Client: What is the target, and where does the antibody sit?

Consultant: It is a sigma-54 factor interaction domain-containing protein from Halobacillus sp. BBL2006. The site spans helices and loops, mixing acidic and hydrophobic side chains. All structures and outcomes here are computed, not measured.

Client: The target sequence is: MEDLLSLTQSFIDKYNDLFQMNVKVINEDAMHLLQQHTWPGNVRELEHTIEGTMNLITNEEFISIDNLPARLRKMYPDHQPLLEKGSKDGSPRTLKEKMSDMEKFYIQQTLKENNHNVSRTAKILGISRQSLQYRLRKYDL

The starting antibody Fv is: VH: QVQLQQSGADLVRPGASVKLSCTASGFNIRKYYIHWVKQRPEQGLEWIGRILPIIGDFKYAPKFQDKATLTADTSSNTAYLQLSSLTSEDTAVYYCGRGLYDNSWGQGTTLTVSS VL: DIVMTQSQKLMSTSVGDRVSITCKASQIVSLYLAWYQQKPGQSPKPLIYLAKRRQTGVPDRFTGSGSGTDFTLTINNVQSDDLADYFCLQFYNYIWTFGAGTKLELK

Computed backbone of the complex, before any changes:
């Protein structure tokens, strides 16, 4: 596949001409999201996405993450824990269960975003490396 | 108008911690990478790290992973850089910048760590 | 880690000249390259993004070229106001690395 940034920019240029718009560039946040999506061999999907995005923006000079289709935004985890639907046995979730689920989620996400570097992850989460290692064992991560 | 206003100059003792602020107007910091950069006197620019609050994406340069902590308060539209265990090597100007491939940089904050 | 090399630390020039400032990446960074101008006591000012595109308000005598690993900022018809430090920035994978800078001064 061609370089994703080059392809994206060329489609922006194309639809600027076709729609008589002046979108300068895709923002880092939006480009980061596009890079998380698997586009290999699917240049047409990318073009459709950019065309659809530009058809919906009005006076913006940049494509940001908020301009991208919701299906692509779903690839980024919601950074606020969702309301629990219930515990495994159907009863309301306890505070301890809610806190554990939130803790596991933030640890997993922070590890993923930092290439699984334990020291850096612990620093970001505001806990010691030893405390993080304990939690990694606790949650079987 | 897009603007990043940084906190004023600070003088601190070695071993202390400091928290530098970067307040945005004209845009919502929640939606953008905010980058932090260090420049020591008569030296080049060093990238410290970035934060994207909407998705909780944080990244630090390896040199700064144990020195710096990036946070954001979207209610006050402000990004923060906390530096710990300060030494004379932390004396520098610190810039914040918006990661939009554009020109939205703050004016810089001068930090002096005196022994 | 990607290293950005600006081999020219200092360049002397005259008003009206054409100068070329080079920047080399240790790995392919594609079009993820920008050029910045910085004057004493000021924040860096962006000139070029995506290797070749001028920022709004930047005169057309500033041009960027190159892709991959070898990049050039060309200043045609140098003006006295162009005397500054010039830095390249790579932002592949949203990790920023700056070149050490090239100072442009008047002969």
């Amino acid at each position: 596949m061609e370089d994703l940034l080059s392809l994206t920019q060329s489609f922006i240029d194309k639809y600027n001409d076709l729609f008589q718009m002046n979108v300068k560039v895709i923002n880092e946040d939006a480009m980061h999201l596009l890079q998380q999506h698997t586009w290999p061999g699917n240049v047409r999907e990318l073009e459709h996405t950019i065309e659809g995005t530009m058809n919906l923006i009005t006076n913006e000079e940049f494509i940001s993450i908020d301009n991208l289709p919701a299906r692509l935004r779903k690839m980024y985890p919601d950074h606020q824990p969702l309301l629990e639907k219930g515990s495994k046995d159907g009863s309301p979730r306890t505070l301890k269960e809610k806190m554990s689920d939130m803790e596991k989620f933030y640890i997993q996400q922070t590890l993923k975003e930092n290439n699984h570097n334990v020291s850096r992850t612990a620093k970001i989460l505001g806990i010691s490396r030893q405390s993080l290692q304990y939690r990694l064992r606790k949650y079987d991560l | 108008q897009v603007q990043l206003q940084q906190s004023g100059a600070d003088l601190v003792r070695p071993g202390a911690s400091v928290k530098l602020s970067c307040t945005a107007s004209g845009f919502n910091i929640r939606k953008y990478y905010i980058h932090w950069v260090k420049q020591r006197p008569e030296q080049g620019l060093e990238w410290i790290g970035r934060i994207l609050p909407i998705i909780g994406d944080f990244k630090y340069a390896p040199k700064f992973q144990d020195k710096a902590t990036l946070t954001a308060d979207t209610s006050s539209n402000t990004a923060y850089l906390q530096l710990s265990s300060l030494t004379s090597e932390d004396t520098a100007v610190y810039y914040c910048g918006r990661g939009l491939y554009d020109n939205s940089w703050g004016q810089g904050t001068t930090l002096t760590v005196s022994s | 880690d990607i290293v950005m090399t600006q081999s020219q630390k200092l360049m002397s020039t005259s008003v009206g000249d054409r100068v070329s400032i080079t920047c080399k990446a240790s790995q392919i960074v594609s079009l993820y390259l920008a050029w910045y101008q910085q004057k004493p006591g000021q924040s860096p000012k962006p000139l070029i993004y995506l290797a070749k595109r001028r920022q709004t308000g930047v005169p057309d005598r500033f041009t960027g070229s190159g892709s991959g690993t070898d990049f050039t900022l060309t200043i045609n018809n140098v003006q006295s106001d162009d005397l500054a430090d010039y830095f390249c920035l790579q932002f592949y994978n949203y990790i920023w690395t700056f070149g050490a800078g090239t100072k442009l001064e008047l002969k």

Numbering is sequential along each chain, and binder residues are labelled heavy or light. The first trial is heavy I54L and I55K. Heavy I54 grazes target D66 and H79; heavy I55 touches target Y76 and H79. Would this variant hold on more firmly?

Consultant: No, about as firmly, by prediction. In a different pose, the leucine has no stable contact and the lysine only brushes target K85. The start remains the reference, our running best.

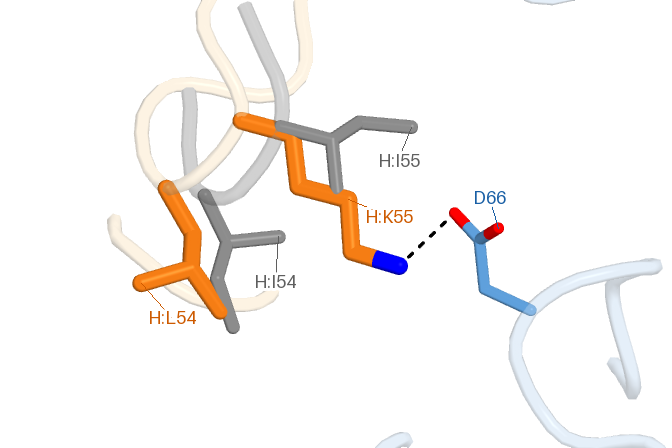
Heavy I54L and I55K with target D66; old side chains are gray, new ones orange and target residues blue. Throughout, dashed lines are the polar contacts of just the one model drawn; only those that persist from model to model count as bonds in the text.

Client: What's the outcome of heavy L52F, I55K and G56S? The old residues respectively touch target D29, meet Y76 and H79, and graze H79.

Consultant: No meaningful predicted shift. The pose moves, with phenylalanine still against target D29, lysine hydrogen-bonding to the D78 backbone, and serine unengaged. Gains and losses may cancel.

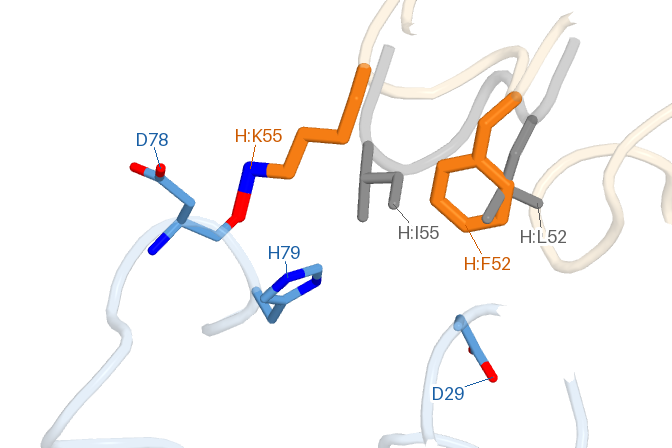
Heavy I55K and L52F with target D29, D78 and H79.

Client: Do heavy Y33I, heavy I54L and light Y32N damage the interface? Heavy Y33 contacts target E28, D29 and H32, heavy I54 skims D66 and H79, and light Y32 contacts L5 and Q35.

Consultant: No, predicted binding benefits, and this becomes the reference. In a shifted pose, heavy I33 keeps target E28 and D29, heavy L54 reaches I65 and Y76, and light N32 hydrogen-bonds to D3. Heavy D57 and the heavy L100 backbone gain hydrogen bonds to target H32 and E28, respectively. New packing and bonds may both help, but no edit earns sole credit.

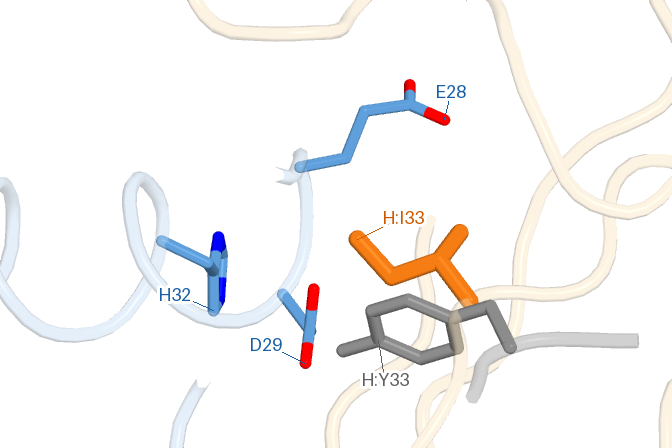
Heavy Y33I with target E28, D29 and H32.

Client: Is affinity gained or lost with heavy L52A, light L50D and light R53K? Heavy L52 touches target D29, light L50 covers L5, Q9 and V25, and light R53 meets Q9 and salt-bridges D13.

Consultant: Predicted affinity falls sharply, and no reliable pose emerges. Placing a charge against target L5 and V25 may be costly, though the other edits could contribute.

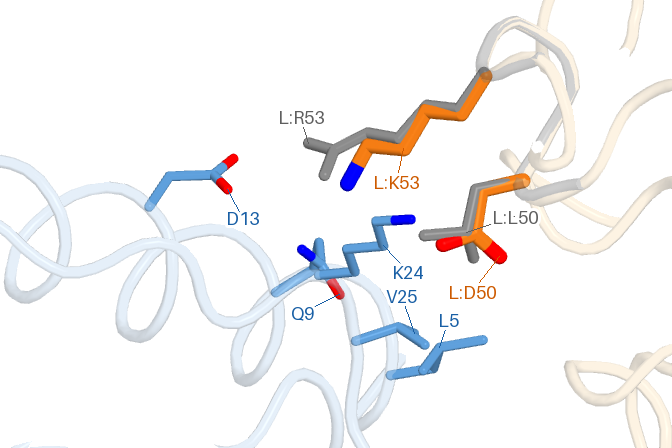
Light L50D and R53K, overlaid on the reference pose, with target L5, Q9, D13 and V25.

Client: Light F91 touches target L5, and light Y94 touches E28, M31 and Q35. Do light F91L and Y94F undermine the reference?

Consultant: No, the variant is predicted to keep pace. The leucine only grazes target E28, while phenylalanine keeps the tyrosine's partners and adds target H32. The hydroxyl seems dispensable, although gains elsewhere could mask a loss.

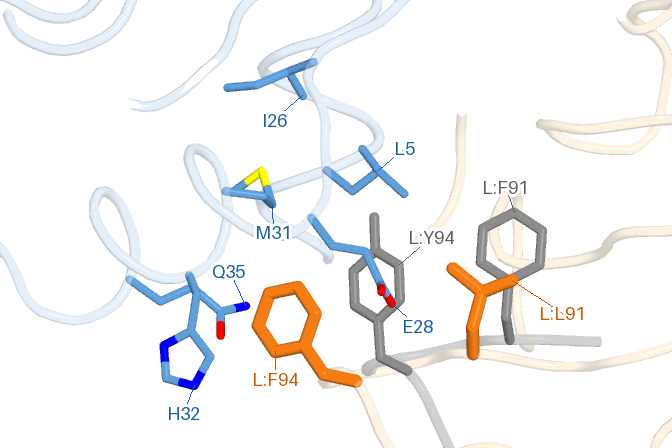
Light Y94F and F91L with target L5, E28, M31, H32 and Q35.

Client: Heavy H35 hydrogen-bonds to target E28. Would heavy H35K grip more firmly?

Consultant: No, the modelled grip is about the same. Despite its charge, lysine finds no steady partner. The pose shifts and light W96 bonds to target E28, perhaps compensating.

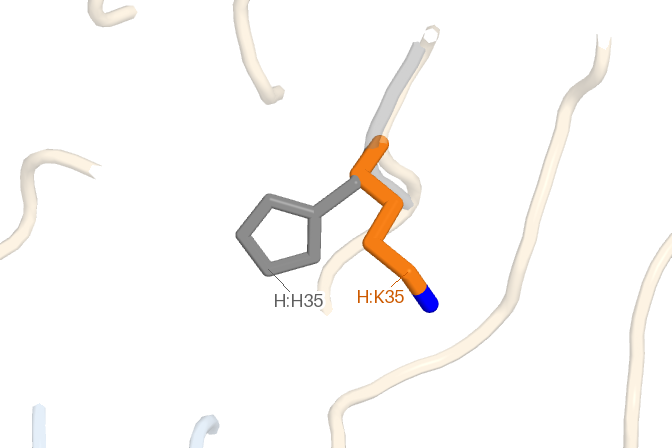
Heavy H35K, with no target residue near enough to draw.

Client: What comes of heavy I33P, heavy Y101P and light Y94S? Heavy I33 touches target E28 and D29; heavy Y101 covers V25, N27 and F62; light Y94 meets E28, M31 and Q35.

Consultant: A reduction in predicted binding, with no dependable pose. Two aromatic rings disappear, and the prolines may distort their loops, but these effects cannot be separated.

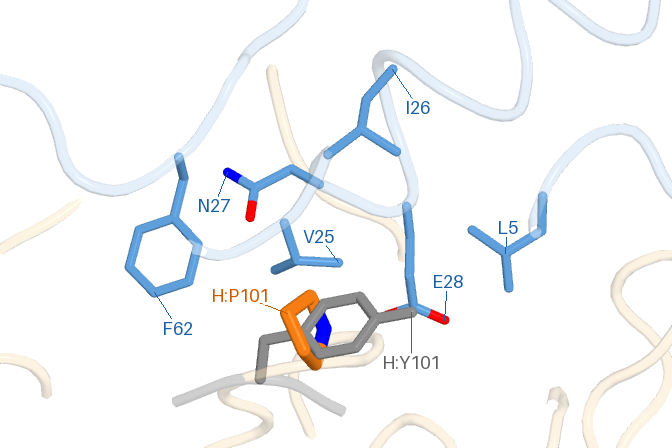
Heavy Y101P, overlaid on the reference pose, with target V25, N27 and F62.

Client: Heavy D57 hydrogen-bonds to target H32. Does heavy D57P damage the interface?

Consultant: No, binding is expected to hold. Proline loses that contact, and heavy L100 loses its backbone bond to target E28. In the shifted pose, heavy K31 picks up target I65, possibly offsetting some loss.

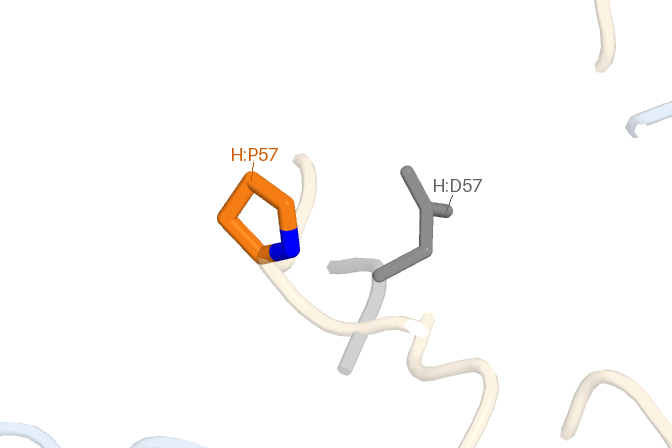
Heavy D57P, with no target residue near enough to draw.

Client: Do heavy I55R, light N32Y and light Y94N gain or lose affinity? Heavy I55 rests against target L33 and Y76, light N32 bonds to D3, and light Y94 touches E28, M31 and Q35.

Consultant: They lose a great deal of predicted affinity. The pose is too uncertain to read contacts from. Giving up the asparagine's bond and hydrophobic packing may matter, but no single edit can be blamed.

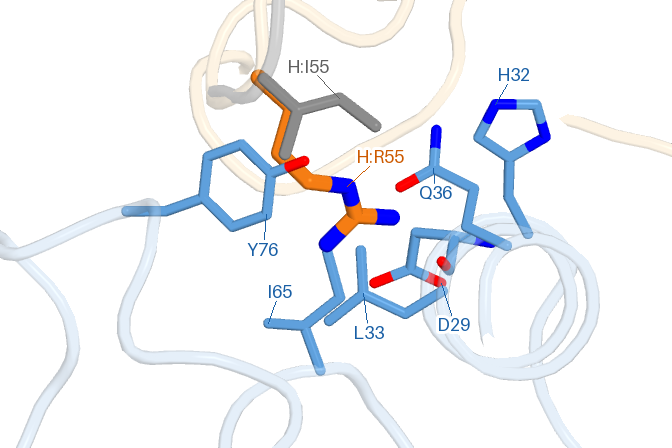
Heavy I55R, overlaid on the reference pose, with target L33, I65 and Y76.

Client: Heavy R98 has no stable target contact. Does heavy R98T undermine the reference?

Consultant: Yes, predicted binding weakens. Threonine makes no steady contact either. Heavy L100 loses its backbone bond to target E28, but that loss is tolerated with heavy D57P, so contacts alone don't explain this. The arginine may support the shape of CDR-H3.

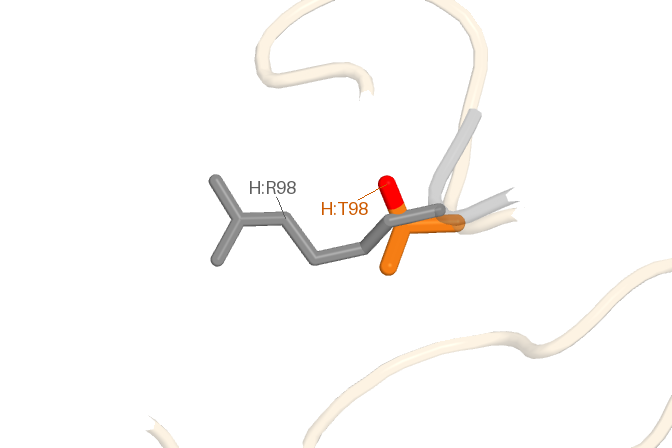
Heavy R98T, with no target residue near enough to draw.

Client: Heavy I55 lies against target L33 and Y76. Would heavy I55K alone hold on more firmly?

Consultant: Yes, more firmly in the prediction, making it the reference. Lysine salt-bridges target D78 and hydrogen-bonds to the Y76 and P77 backbone. As the pose shifts, heavy L54 gains a backbone-to-backbone bond with target H79. The amine appears to suit this loop's acid and carbonyls. The same edit brings no gain in the first two trials, so its benefit probably depends on the surrounding residues and pose.

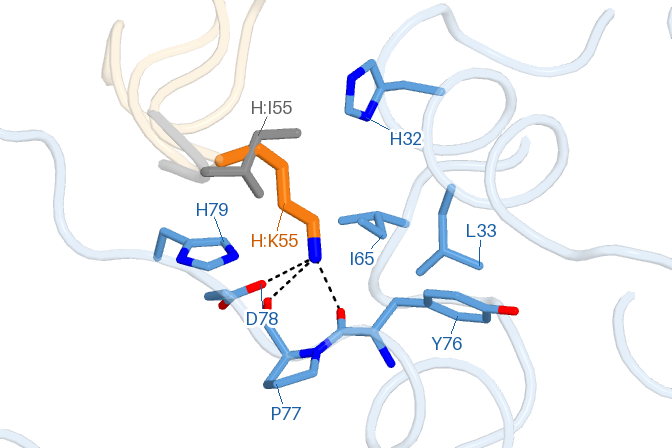
Heavy I55K with target Y76, P77, D78 and H79.

Client: What's the outcome of heavy D102E with light Y94E? Heavy D102 has no steady partner, and light Y94 now touches target E28 and M31.

Consultant: A predicted improvement, and both edits carry forward. Light E94 lies against target H32 and hydrogen-bonds to it, while heavy E102 just brushes N27 and F62. Pairing a carboxylate with histidine is a plausible reason, though neither edit is isolated.

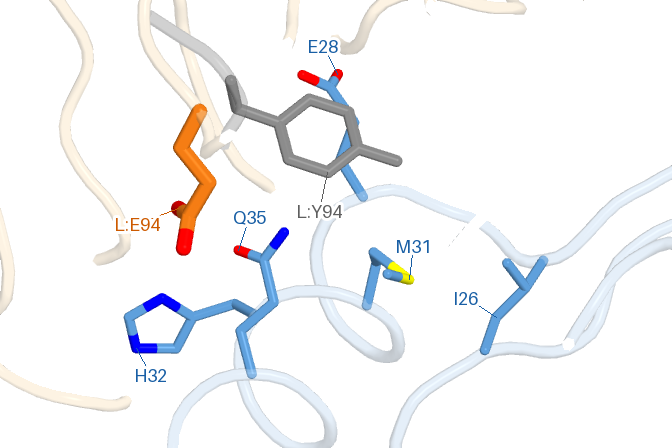
Light Y94E with target E28, M31 and H32.

Client: Do heavy L54H, heavy K55S and light L31N damage the interface? Heavy L54 contacts target I65, D78 and H79, heavy K55 bonds to Y76 and D78, and light L31 touches S6.

Consultant: Yes, predicted binding suffers badly. Histidine keeps only target D78, serine rests against H79, and asparagine hydrogen-bonds to S6. Losing the salt bridge, backbone bonds and hydrophobic packing probably outweighs the new polar contacts.

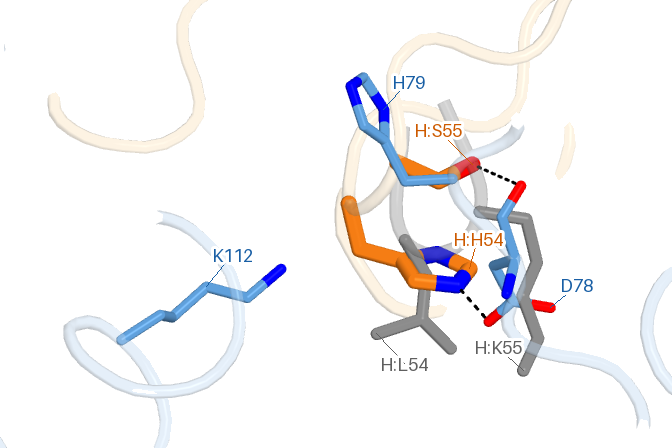
Heavy K55S and L54H with target D78 and H79.

Client: Does affinity rise or fall with heavy K55W, light L50V and light Y92N? Heavy K55 bonds to target Y76 and D78, light L50 covers L5, Q9 and V25, and light Y92 grazes D3.

Consultant: It is predicted to fall steeply. Tryptophan packs broadly and keeps a bond to the target Y76 backbone, but cannot form the salt bridge. Valine retains only target L5, and asparagine has no stable contact. Added bulk apparently fails to replace the lost charge and light-chain packing.

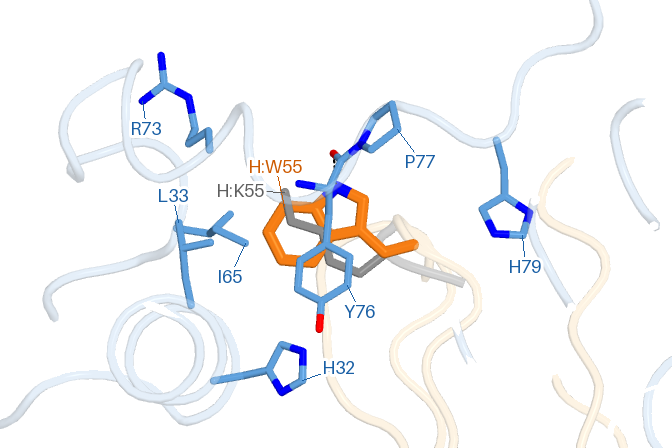
Heavy K55W with target H32, L33, I65, Y76 and H79.

Client: Do heavy L54N, light N32S and light E94Q undermine the reference? Heavy L54 contacts target I65, D78 and H79, light N32 bonds to D3, and light E94 bonds to H32.

Consultant: Yes, modelled binding declines. Asparagine keeps target D78 and H79 but loses I65. Serine only skims target D3 and L5, and glutamine still touches H32 but bonds to Q35 instead. The lost hydrophobic contact or either original hydrogen bond could matter.

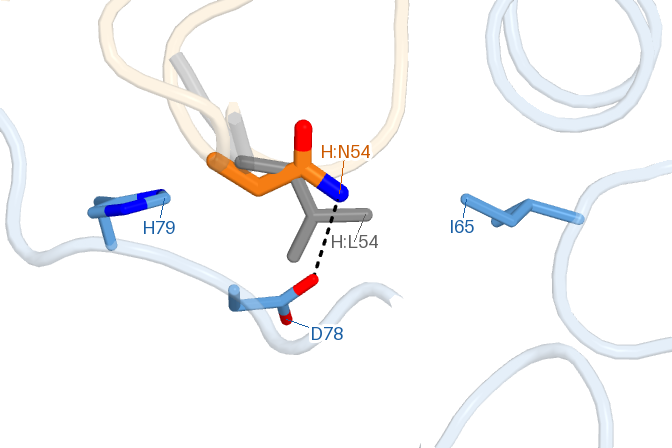
Heavy L54N with target I65, D78 and H79.

Client: Heavy K31 salt-bridges target D66. Would heavy K31E hold on more firmly?

Consultant: No, far less firmly, by prediction. Glutamate puts a negative charge beside target D66. The heavy K55 bridge to target D78 and the heavy L54 backbone bond to H79 also vanish, suggesting that repulsion unsettles the neighbouring loop.

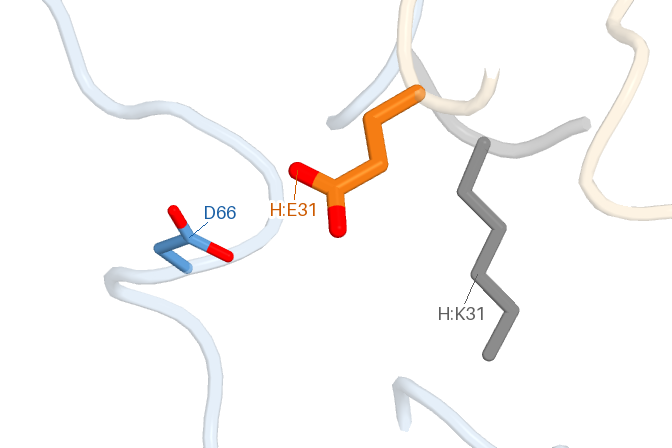
Heavy K31E with target D66.

Client: What's the outcome of heavy L52F, G56S and F58I? Heavy L52 touches target D29 and H32, heavy G56 grazes H79, and heavy F58 has no steady partner.

Consultant: An improvement in predicted binding, giving a new reference. Phenylalanine keeps target D29 and H32, serine settles against H79, and isoleucine stays unengaged. A snugger CDR-H2 fit may explain it. Heavy L52F and G56S also appear in the neutral second trial, so the changed background or heavy F58I may matter.

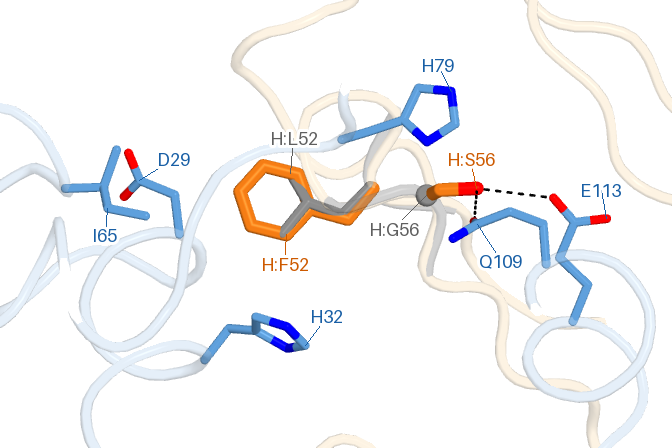
Heavy L52F and G56S with target D29, H32 and H79.

Client: Which design is best overall?

Consultant: That one, with a confidently modelled interface and far better predicted binding than the start. It carries heavy Y33I, L52F, I54L, I55K, G56S, F58I and D102E, plus light Y32N and Y94E.

Its sequence is: VH: QVQLQQSGADLVRPGASVKLSCTASGFNIRKYIIHWVKQRPEQGLEWIGRIFPLKSDIKYAPKFQDKATLTADTSSNTAYLQLSSLTSEDTAVYYCGRGLYENSWGQGTTLTVSS VL: DIVMTQSQKLMSTSVGDRVSITCKASQIVSLNLAWYQQKPGQSPKPLIYLAKRRQTGVPDRFTGSGSGTDFTLTINNVQSDDLADYFCLQFYNEIWTFGAGTKLELK

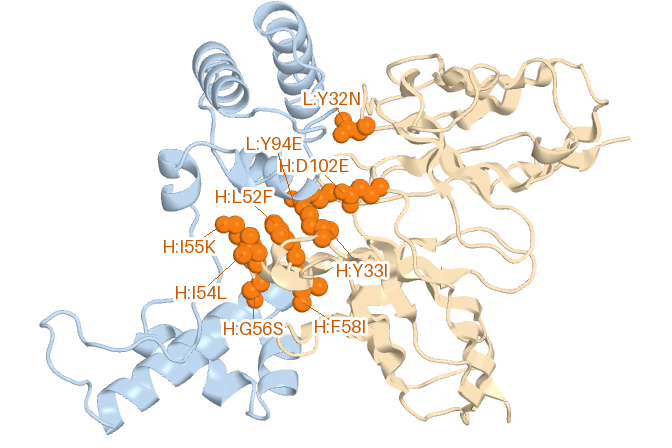
The final complex, with the target pale blue, the binder pale orange and side chains changed from the start as orange spheres.

Client: What does this target want from a binder?

Consultant: The predictions favor positive charges facing its aspartates: heavy K31 at target D66, heavy K55 at D78 and light R53 at D13. Only the lysines have support from single edits.

They also favor substantial hydrophobic side chains: light L50 against target L5 and V25, heavy L54 against I65, and heavy Y101 against V25 and F62. Heavy I33, H35 and L100 surround target E28, while heavy F52 covers D29 and H32. Polar partners complete the fit, with light N32 bonding to target D3, light E94 to H32, and the heavy L54 backbone to H79.

They argue against an acid facing target D66, and against assuming heavy R98 is expendable because it lacks contacts. Less certainly, since the edits come in groups, they disfavor shrinking or charging light L50, polar replacements for heavy L54, removing the heavy K55 charge, and prolines at heavy positions 33 and 101.